# Editing a nanobody against a phage tail assembly protein

The target is a phage tail assembly protein from Pseudomonadota: MGSSVHPLVKAIKAHGEEVNEVTLRRPTPKEVKQIGRMPYLLDDDNKPTPNMGVISDYLVLCLGIPESSVDQLELLDLNKLTWAVIGFFLNAESTASTS

The starting binder is a nanobody, numbered sequentially along its chain: QVQLQESGGGLVQAGGSLRLSCAASGTTSGIYSMGWYRQAPGKEREFVATIYSTGKIYYADSVKGRFTISRDNAKNTVYLQMNSLKPEDTAVYYCAVAILGRHITQYWGQGTQVTVSS

This is the structural model for those sequences.
Amino acid sequence: MGSSVHPLVKAIKAHGEEVNEVTLRRPTPKEVKQIGRMPYLLDDDNKPTPNMGVISDYLVLCLGIPESSVDQLELLDLNKLTWAVIGFFLNAESTASTS
Amino acid sequence: QVQLQESGGGLVQAGGSLRLSCAASGTTSGIYSMGWYRQAPGKEREFVATIYSTGKIYYADSVKGRFTISRDNAKNTVYLQMNSLKPEDTAVYYCAVAILGRHITQYWGQGTQVTVSS
Repeated sequence: MGSSVHPLVKAIKAHGEEVNEVTLRRPTPKEVKQIGRMPYLLDDDNKPTPNMGVISDYLVLCLGIPESSVDQLELLDLNKLTWAVIGFFLNAESTASTS
Repeated sequence: QVQLQESGGGLVQAGGSLRLSCAASGTTSGIYSMGWYRQAPGKEREFVATIYSTGKIYYADSVKGRFTISRDNAKNTVYLQMNSLKPEDTAVYYCAVAILGRHITQYWGQGTQVTVSS
């Protein structure tokens, strides 16, 4: 429900096993309020840039994997997932569940 | 501040059962996951089981079919029912609770010894 599968460039270890893909879900408004910070910041031109101080927390939450698993992501996977999370806030295509 | 109170460890013969409990108290708003890890002497701490606030449950392959994780949300307590215990299950078992806040913070219990005699 509002989730997508992301194949990984390199397998990571999560929950005691190697996985070659992760499933990214949308955060709920309650979860976003608890973090209290958006996964992006606006630069001087009002363009979104990743809020790297909080992105790991969003990935732990949205991928449903421990922080130690997020730390194993190749940079290409990390970058793609980072922008996918930001897209949940900025992409008008969000069509999924209404609750 | 979150405090974790573990109980239920002990000595048991192979084939026996134990039930571990871990109660979380303090600032427990935002519990995101509750679970168990274990560490045998001379080995790295390893994952055993986790239950997420979404209801999703994961087990390590070595315990699937023998261990069952569950939680009581009213008591903020996670349980690990350990059946068909083997000597290789001997370890200190640690409760792990992750809290969602400004950052996701993981808290650890002090550990409870489980010893399975052959």

All structures and binding changes here are computed predictions, with none confirmed by measurement.

## Y32H/Y52R

A colleague thinks the Y32H/Y52R variant binds more poorly than its parent, the best design so far. Is that true?

Result: Yes, predicted binding is far poorer. In the parent, Y32 in CDR1 hydrogen-bonds to the backbone of target V60 and rests against target L61. Y52 in CDR2 both hydrogen-bonds to and packs against target H15. The variant cannot be placed reliably on the target, and either edit could be responsible.

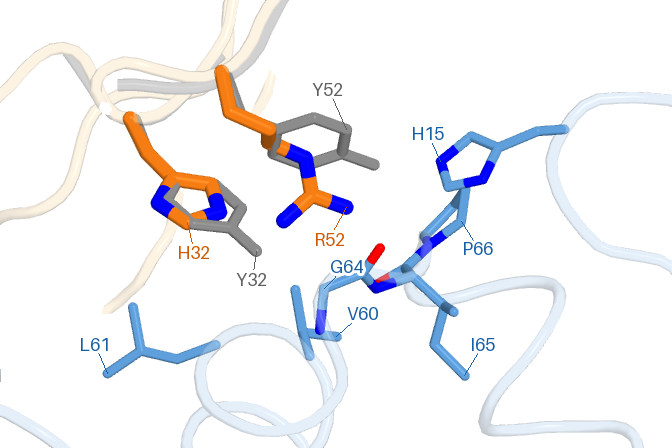
Y32H/Y52R overlaid on the parent's pose near target H15, V60 and L61, with old side chains gray, new ones orange and target residues blue. In every panel, a dashed line is a polar contact in that particular model; the description keeps to bonds found in a majority of the models.

## S29K

Is S29K harmful or helpful to the complex?

Result: Neither; it is predicted to be roughly neutral. This CDR1 position makes no lasting contact as serine or as lysine, so the added positive charge apparently finds no partner. Framework F47 picks up packing against target G16, but the parent is kept.

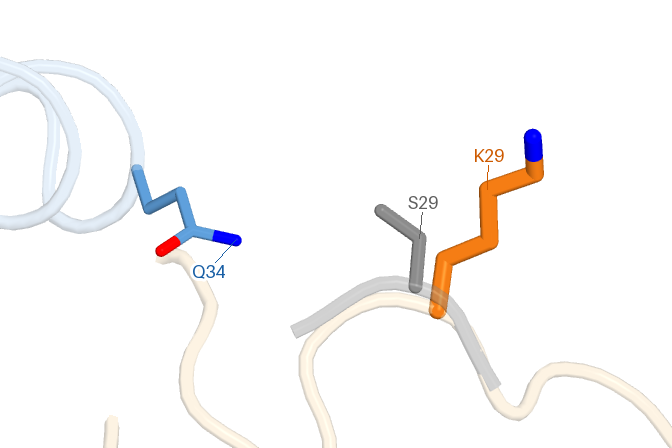
S29K with target Q34.

## Y52M/G101P

Does Y52M/G101P compromise binding?

Result: Yes, severely, according to the prediction. No dependable binding pose emerges. Methionine lacks the ring and hydroxyl that Y52 brings to target H15. Proline stiffens CDR3 where G101 only brushes target Q34 and I35. Both changes are plausible causes.

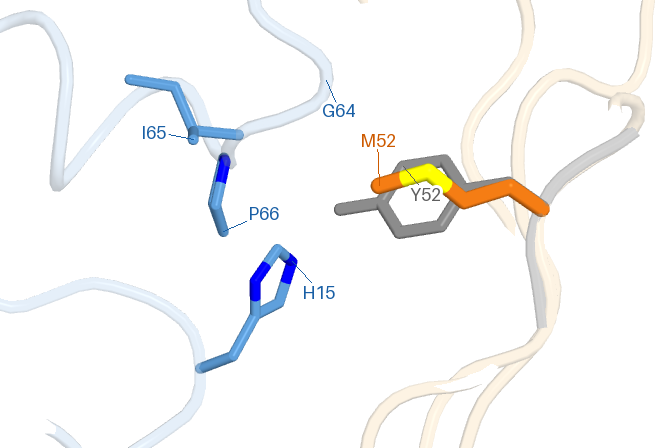
Y52M overlaid on the parent's pose near target H15, G64, I65 and P66.

## Y52E

Is it true that the Y52E variant binds more poorly than the parent?

Result: Yes, it is expected to bind far more poorly. This edit alone is enough to leave the binder without a convincing pose. Glutamate can accept hydrogen bonds but offers no broad, flat face, which suggests that a polar group cannot replace the ring lying against target H15.

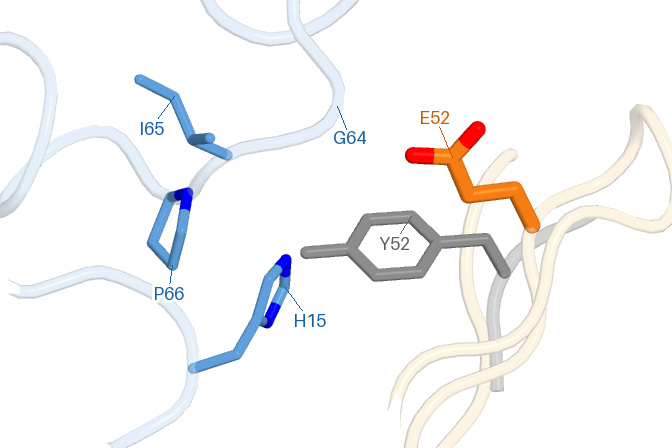
Y52E with target H15, G64, I65 and P66.

## G30T/Y52R

Does G30T/Y52R help or harm the complex?

Result: It is predicted to do great harm. G30 in CDR1 only grazes target Q34, and threonine adds bulk and restricts the backbone there. Arginine again displaces the tyrosine at target H15, and again the pose is uncertain. The shared Y52R edit is the likelier cause, though it is not tested alone.

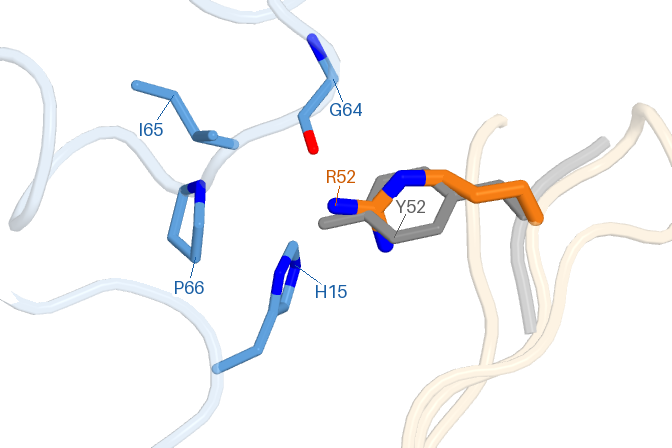
Y52R overlaid on the parent's pose near target H15, G64, I65 and P66.

## Y52K/L100N

Is binding compromised by Y52K/L100N?

Result: Yes, modelled binding is badly compromised. In the parent, L100 in CDR3 lies against E31, Q34 and I35 on a target helix. Asparagine makes that position polar, while lysine removes the ring beside target H15. With both packing sites altered and no trustworthy pose, their effects cannot be separated.

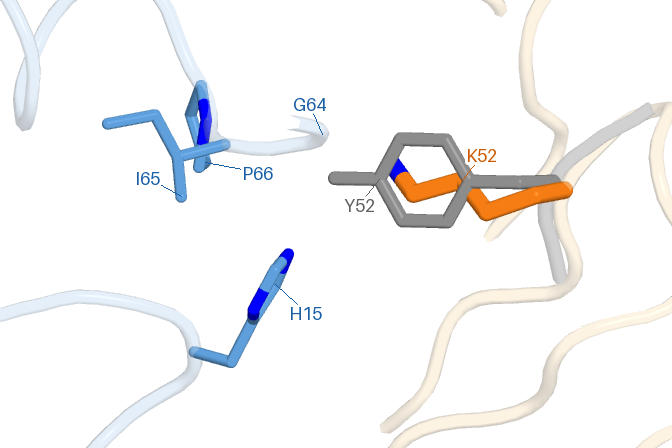
Y52K overlaid on the parent's pose near target H15, G64, I65 and P66.

## S29D/L100I

A colleague expects the S29D/L100I variant to bind more poorly than the parent. Do you agree?

Result: No, it is predicted to bind more strongly, and it becomes the parent. Where serine had no partner, D29 forms a salt bridge with target K30. I100 keeps leucine's packing on target E31 and Q34 but trades I35 for L61. Nearby in CDR3, H103 gains packing on target D57, and I104 on target L61. Charge pairing and a snugger loop may both contribute, so neither edit takes sole credit.

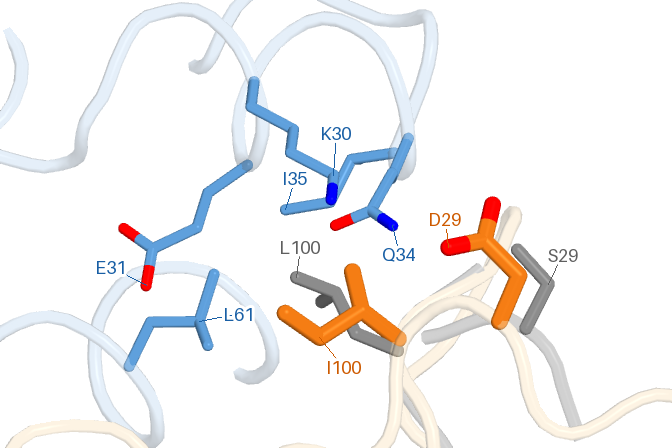
S29D/L100I with target K30, E31, Q34, I35 and L61.

## I100V/I104F

Is I100V/I104F harmful or helpful?

Result: Very harmful, in the prediction. Both isoleucines of the parent touch target L61. I104 also packs against target D57 and V60, and its backbone hydrogen-bonds to D57. Valine shortens one side chain and phenylalanine enlarges the other, leaving no reliable pose. Both are still hydrophobic, so shape probably matters here.

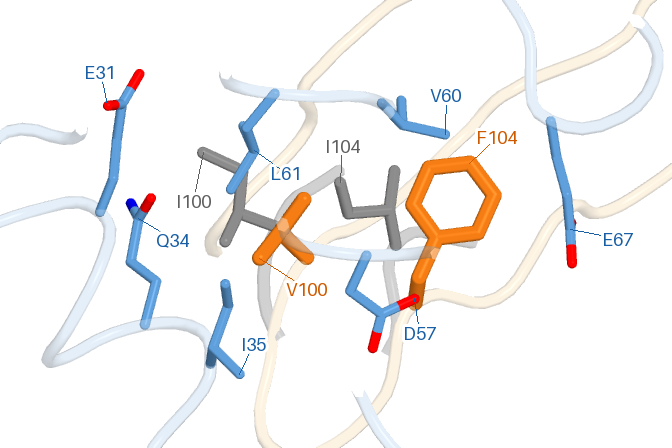
I100V/I104F with target E31, Q34, I35, D57, V60 and L61.

## Y32L

Does Y32L compromise binding?

Result: It does not; predicted binding is far stronger, and this variant becomes the parent. Y32 hydrogen-bonds to the backbone of target V60 and L61 and packs against L61. Leucine keeps only the packing, while T54 in CDR2 comes to rest against target R25. The contacts do not fully explain so large a gain. Perhaps the smaller, nonpolar side chain lets the binder settle more closely.

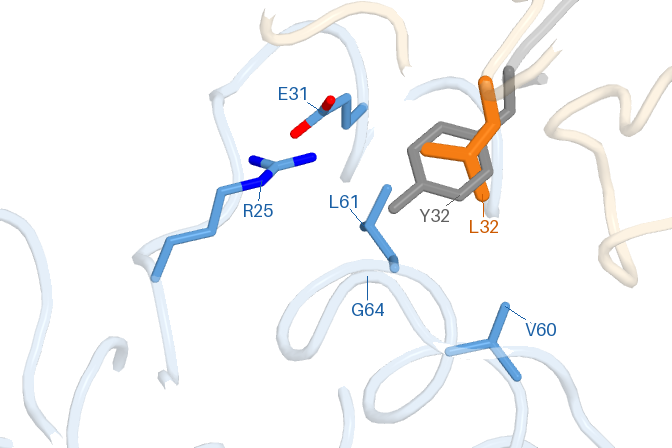
Y32L with target R25, E31, V60, L61 and G64.

## D29N/S53P

Is it true that the D29N/S53P variant binds more poorly than the parent?

Result: Yes, its computed binding is much poorer. Uncharged N29 loses the salt bridge to target K30 and merely skims target Q34. In CDR2, proline gives up serine's faint contact with target E31, and neighboring T54 leaves target R25. The lost charge and a constrained loop could each play a part.

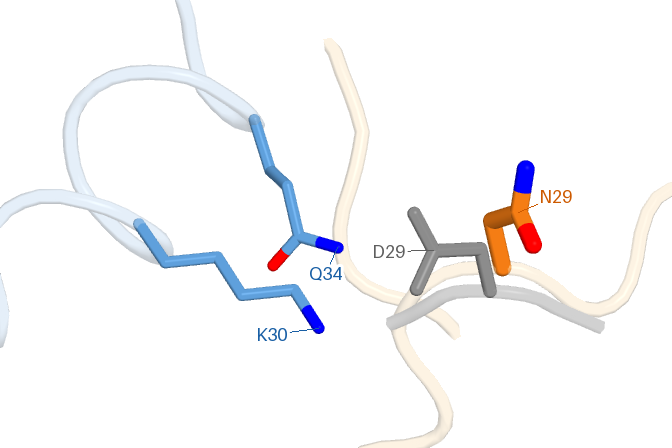
D29N with target K30 and Q34.

## I100L/Q106E

Does I100L/Q106E help or harm the complex?

Result: It is predicted to harm it. Restored L100 reaches target I35 as well as E31, Q34 and L61. However, binder L32 and I104 lose their packing on target L61, and H103 loses its packing on target D57. Leucine may unsettle its neighbors. CDR3 position 106 makes no persistent contact before or after, though its new charge cannot be ruled out as a cause.

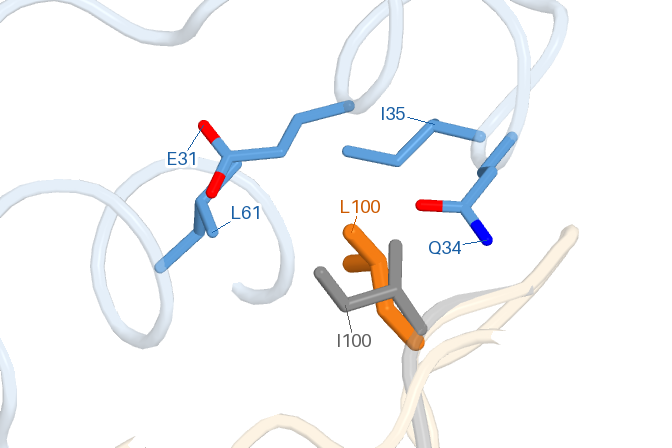
I100L with target E31, Q34, I35 and L61.

## I104Y

Is binding compromised by I104Y?

Result: Yes, a large loss is predicted. Tyrosine gives up the packing on target D57, V60 and L61 and the backbone hydrogen bond to D57, making only glancing contact with target E67. Binder I100 also leaves target E31, and a few new contacts elsewhere do not compensate. Together with the earlier phenylalanine variant, this suggests that an aromatic ring is too bulky here.

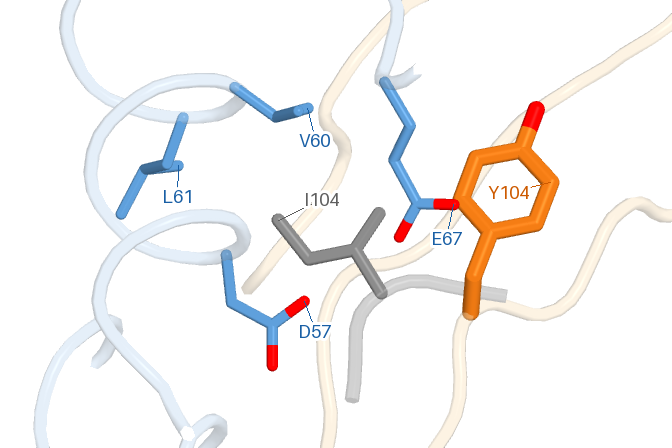
I104Y with target D57, V60, L61 and E67.

## D29N/G101S

A colleague suspects that the D29N/G101S variant binds more poorly than the parent. Is that so?

Result: Yes, predicted binding is weaker. N29 is only marginally in touch with target K30 and Q34, and the salt bridge is gone. S101 brushes target Q34 and I35 just as glycine does. The missing charge pair is the clearest explanation, although serine could also restrict CDR3.

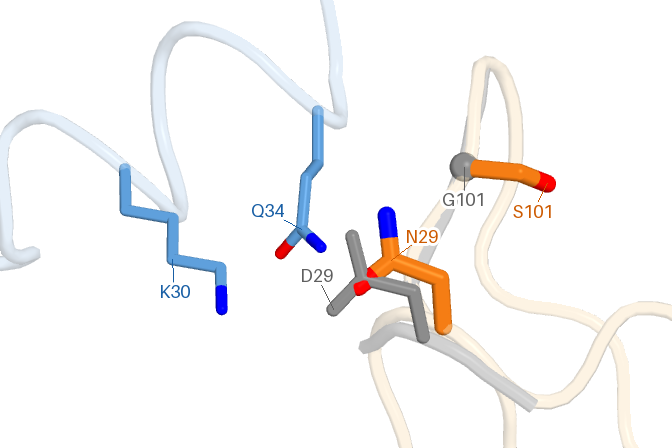
D29N/G101S with target K30 and Q34.

## Y52D/S53D

Is Y52D/S53D harmful or helpful?

Result: It is modelled as very harmful. In this parent, Y52 packs against and hydrogen-bonds to both target H15 and the backbone at target G64. D52 keeps none of this. D53, replacing a serine that hardly meets the target, forms a salt bridge with target R25 but sits near the like-charged target E31. The new bridge apparently cannot offset that repulsion and the missing ring.

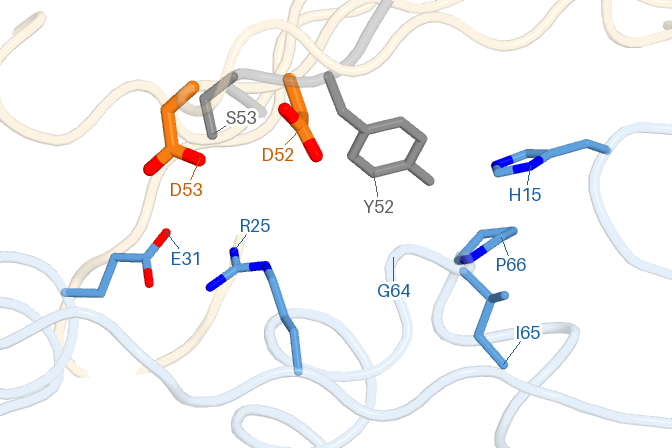
Y52D/S53D with target H15, R25, E31 and G64.

## Y52W

Does Y52W compromise binding?

Result: No, predicted binding is about the same, and the parent is kept. Tryptophan preserves the hydrogen bond to target H15 and the packing on H15 and G64. It loses the bond to the G64 backbone but reaches target I65, while binder T50 gains packing on H15. A large aromatic side chain able to hydrogen-bond seems to be what this site needs.

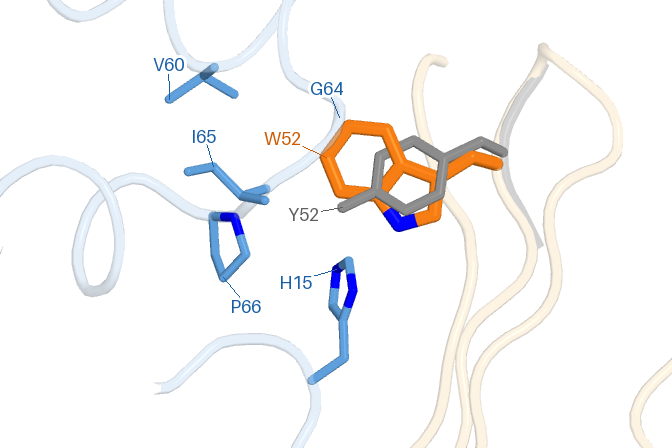
Y52W with target H15, V60, G64, I65 and P66.

## Y52T/G101D

Is it true that the Y52T/G101D variant binds more poorly than the parent?

Result: Yes, it is expected to bind much more poorly. Threonine has a hydroxyl but seems too short to hold target H15 or G64. D101 only skims target Q34, and CDR3 rearranges its contacts: I100 trades target L61 for I35, R102 gains a backbone hydrogen bond with target Q34, and H103 stops packing on target D57. Either edit may contribute.

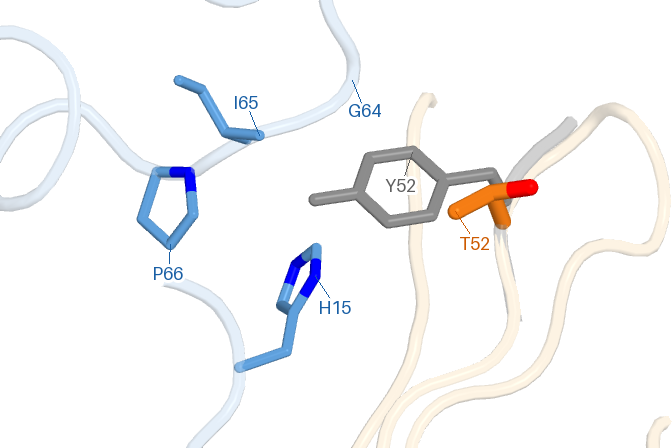
Y52T with target H15, G64, I65 and P66.

## D29L/Y52G

Does D29L/Y52G help or harm the complex?

Result: Severe harm is predicted. Leucine cannot form a salt bridge with target K30, and glycine leaves no side chain to meet target H15 and G64. The binder has no well-defined pose, which fits the removal of both interactions without showing which matters more.

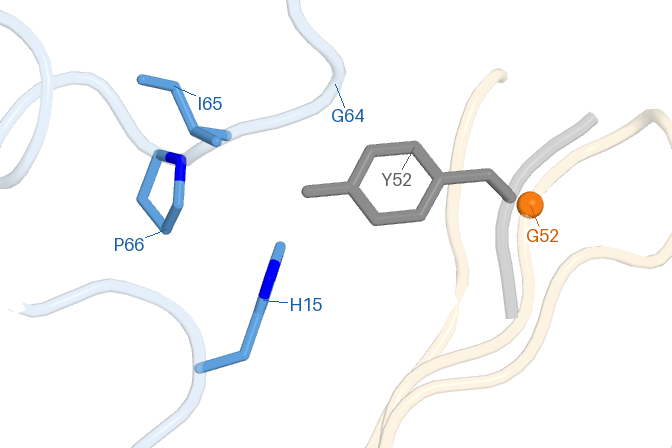
Y52G overlaid on the parent's pose near target H15, G64, I65 and P66.

## Y58G

Is binding compromised by Y58G?

Result: Yes, computed binding falls sharply. Y58 in CDR2 packs against target H15, which glycine scarcely reaches. Binder T50 gains packing on H15, and binder K56 hydrogen-bonds to the backbone of target L63 and G64, but these do not make up the loss. H15 appears to need this ring too, though glycine may also loosen CDR2.

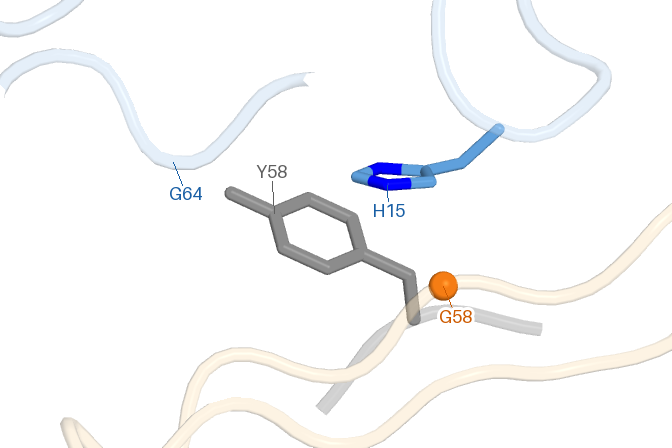
Y58G with target H15 and G64.

## L32P

A colleague thinks the L32P variant binds more poorly than the parent. What is your opinion?

Result: The prediction agrees: binding is weaker. Proline still packs against target L61, but binder Y52 loses its hydrogen bond to the target G64 backbone and H103 loses its packing on target D57. Binder D29 gains packing on target K30 and Q34, and Y52 on target I65. Proline's rigid backbone may shift the surrounding loops into a poorer fit.

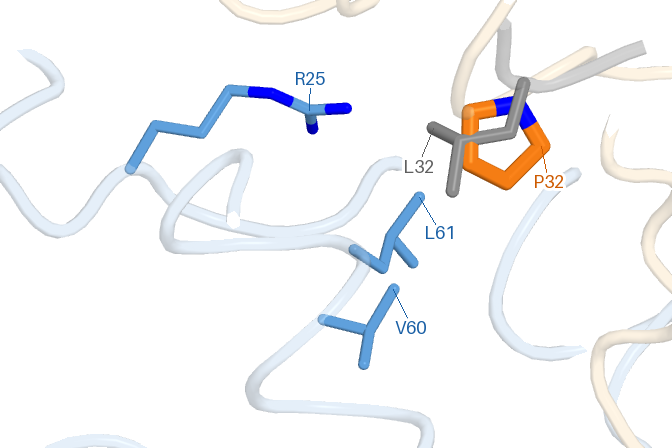
L32P with target R25, V60 and L61.

## What this target wants

The best design carries S29D/Y32L/L100I and is predicted to bind far better than the starting nanobody, with a confidently modelled interface: QVQLQESGGGLVQAGGSLRLSCAASGTTDGILSMGWYRQAPGKEREFVATIYSTGKIYYADSVKGRFTISRDNAKNTVYLQMNSLKPEDTAVYYCAVAIIGRHITQYWGQGTQVTVSS

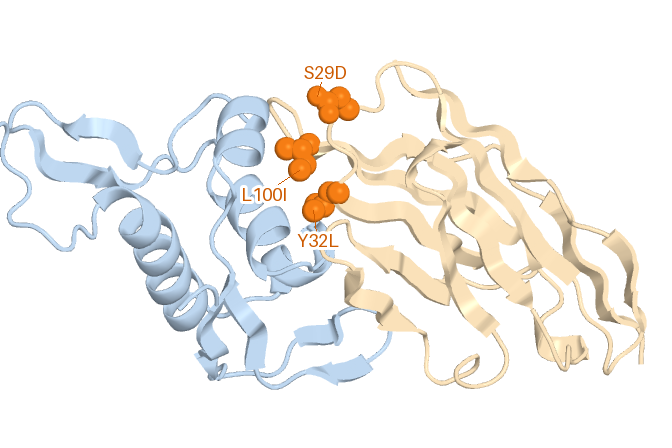
The whole final complex, with the target pale blue, the binder pale orange and side chains that differ from the start as orange spheres.

The predictions favor aromatic side chains around the target's H15 loop. Binder position 52 takes tyrosine or tryptophan, and Y58 is worth keeping, with framework F47 packing alongside.

On the target's helices, they favor medium-sized aliphatic side chains meeting at L61. Leucine at binder position 32 gives the clearest single gain. I104 also covers target D57 and V60, and I100 covers target E31 and Q34. Aspartate at binder position 29 pairs with target K30, although the edits at 29 and 100 are favored only on evidence from paired changes.

The best model also has binder H103 hydrogen-bonded to target D57, the R102 backbone bonded to target R37, T54 against target R25 and framework K64 paired with target E17. None of these binder residues is edited, so their importance is untested.

The predictions argue against nonaromatic residues at binder position 52, glycine at 58, aromatic bulk at 104, proline at 32 and, less certainly, removing the negative charge at 29.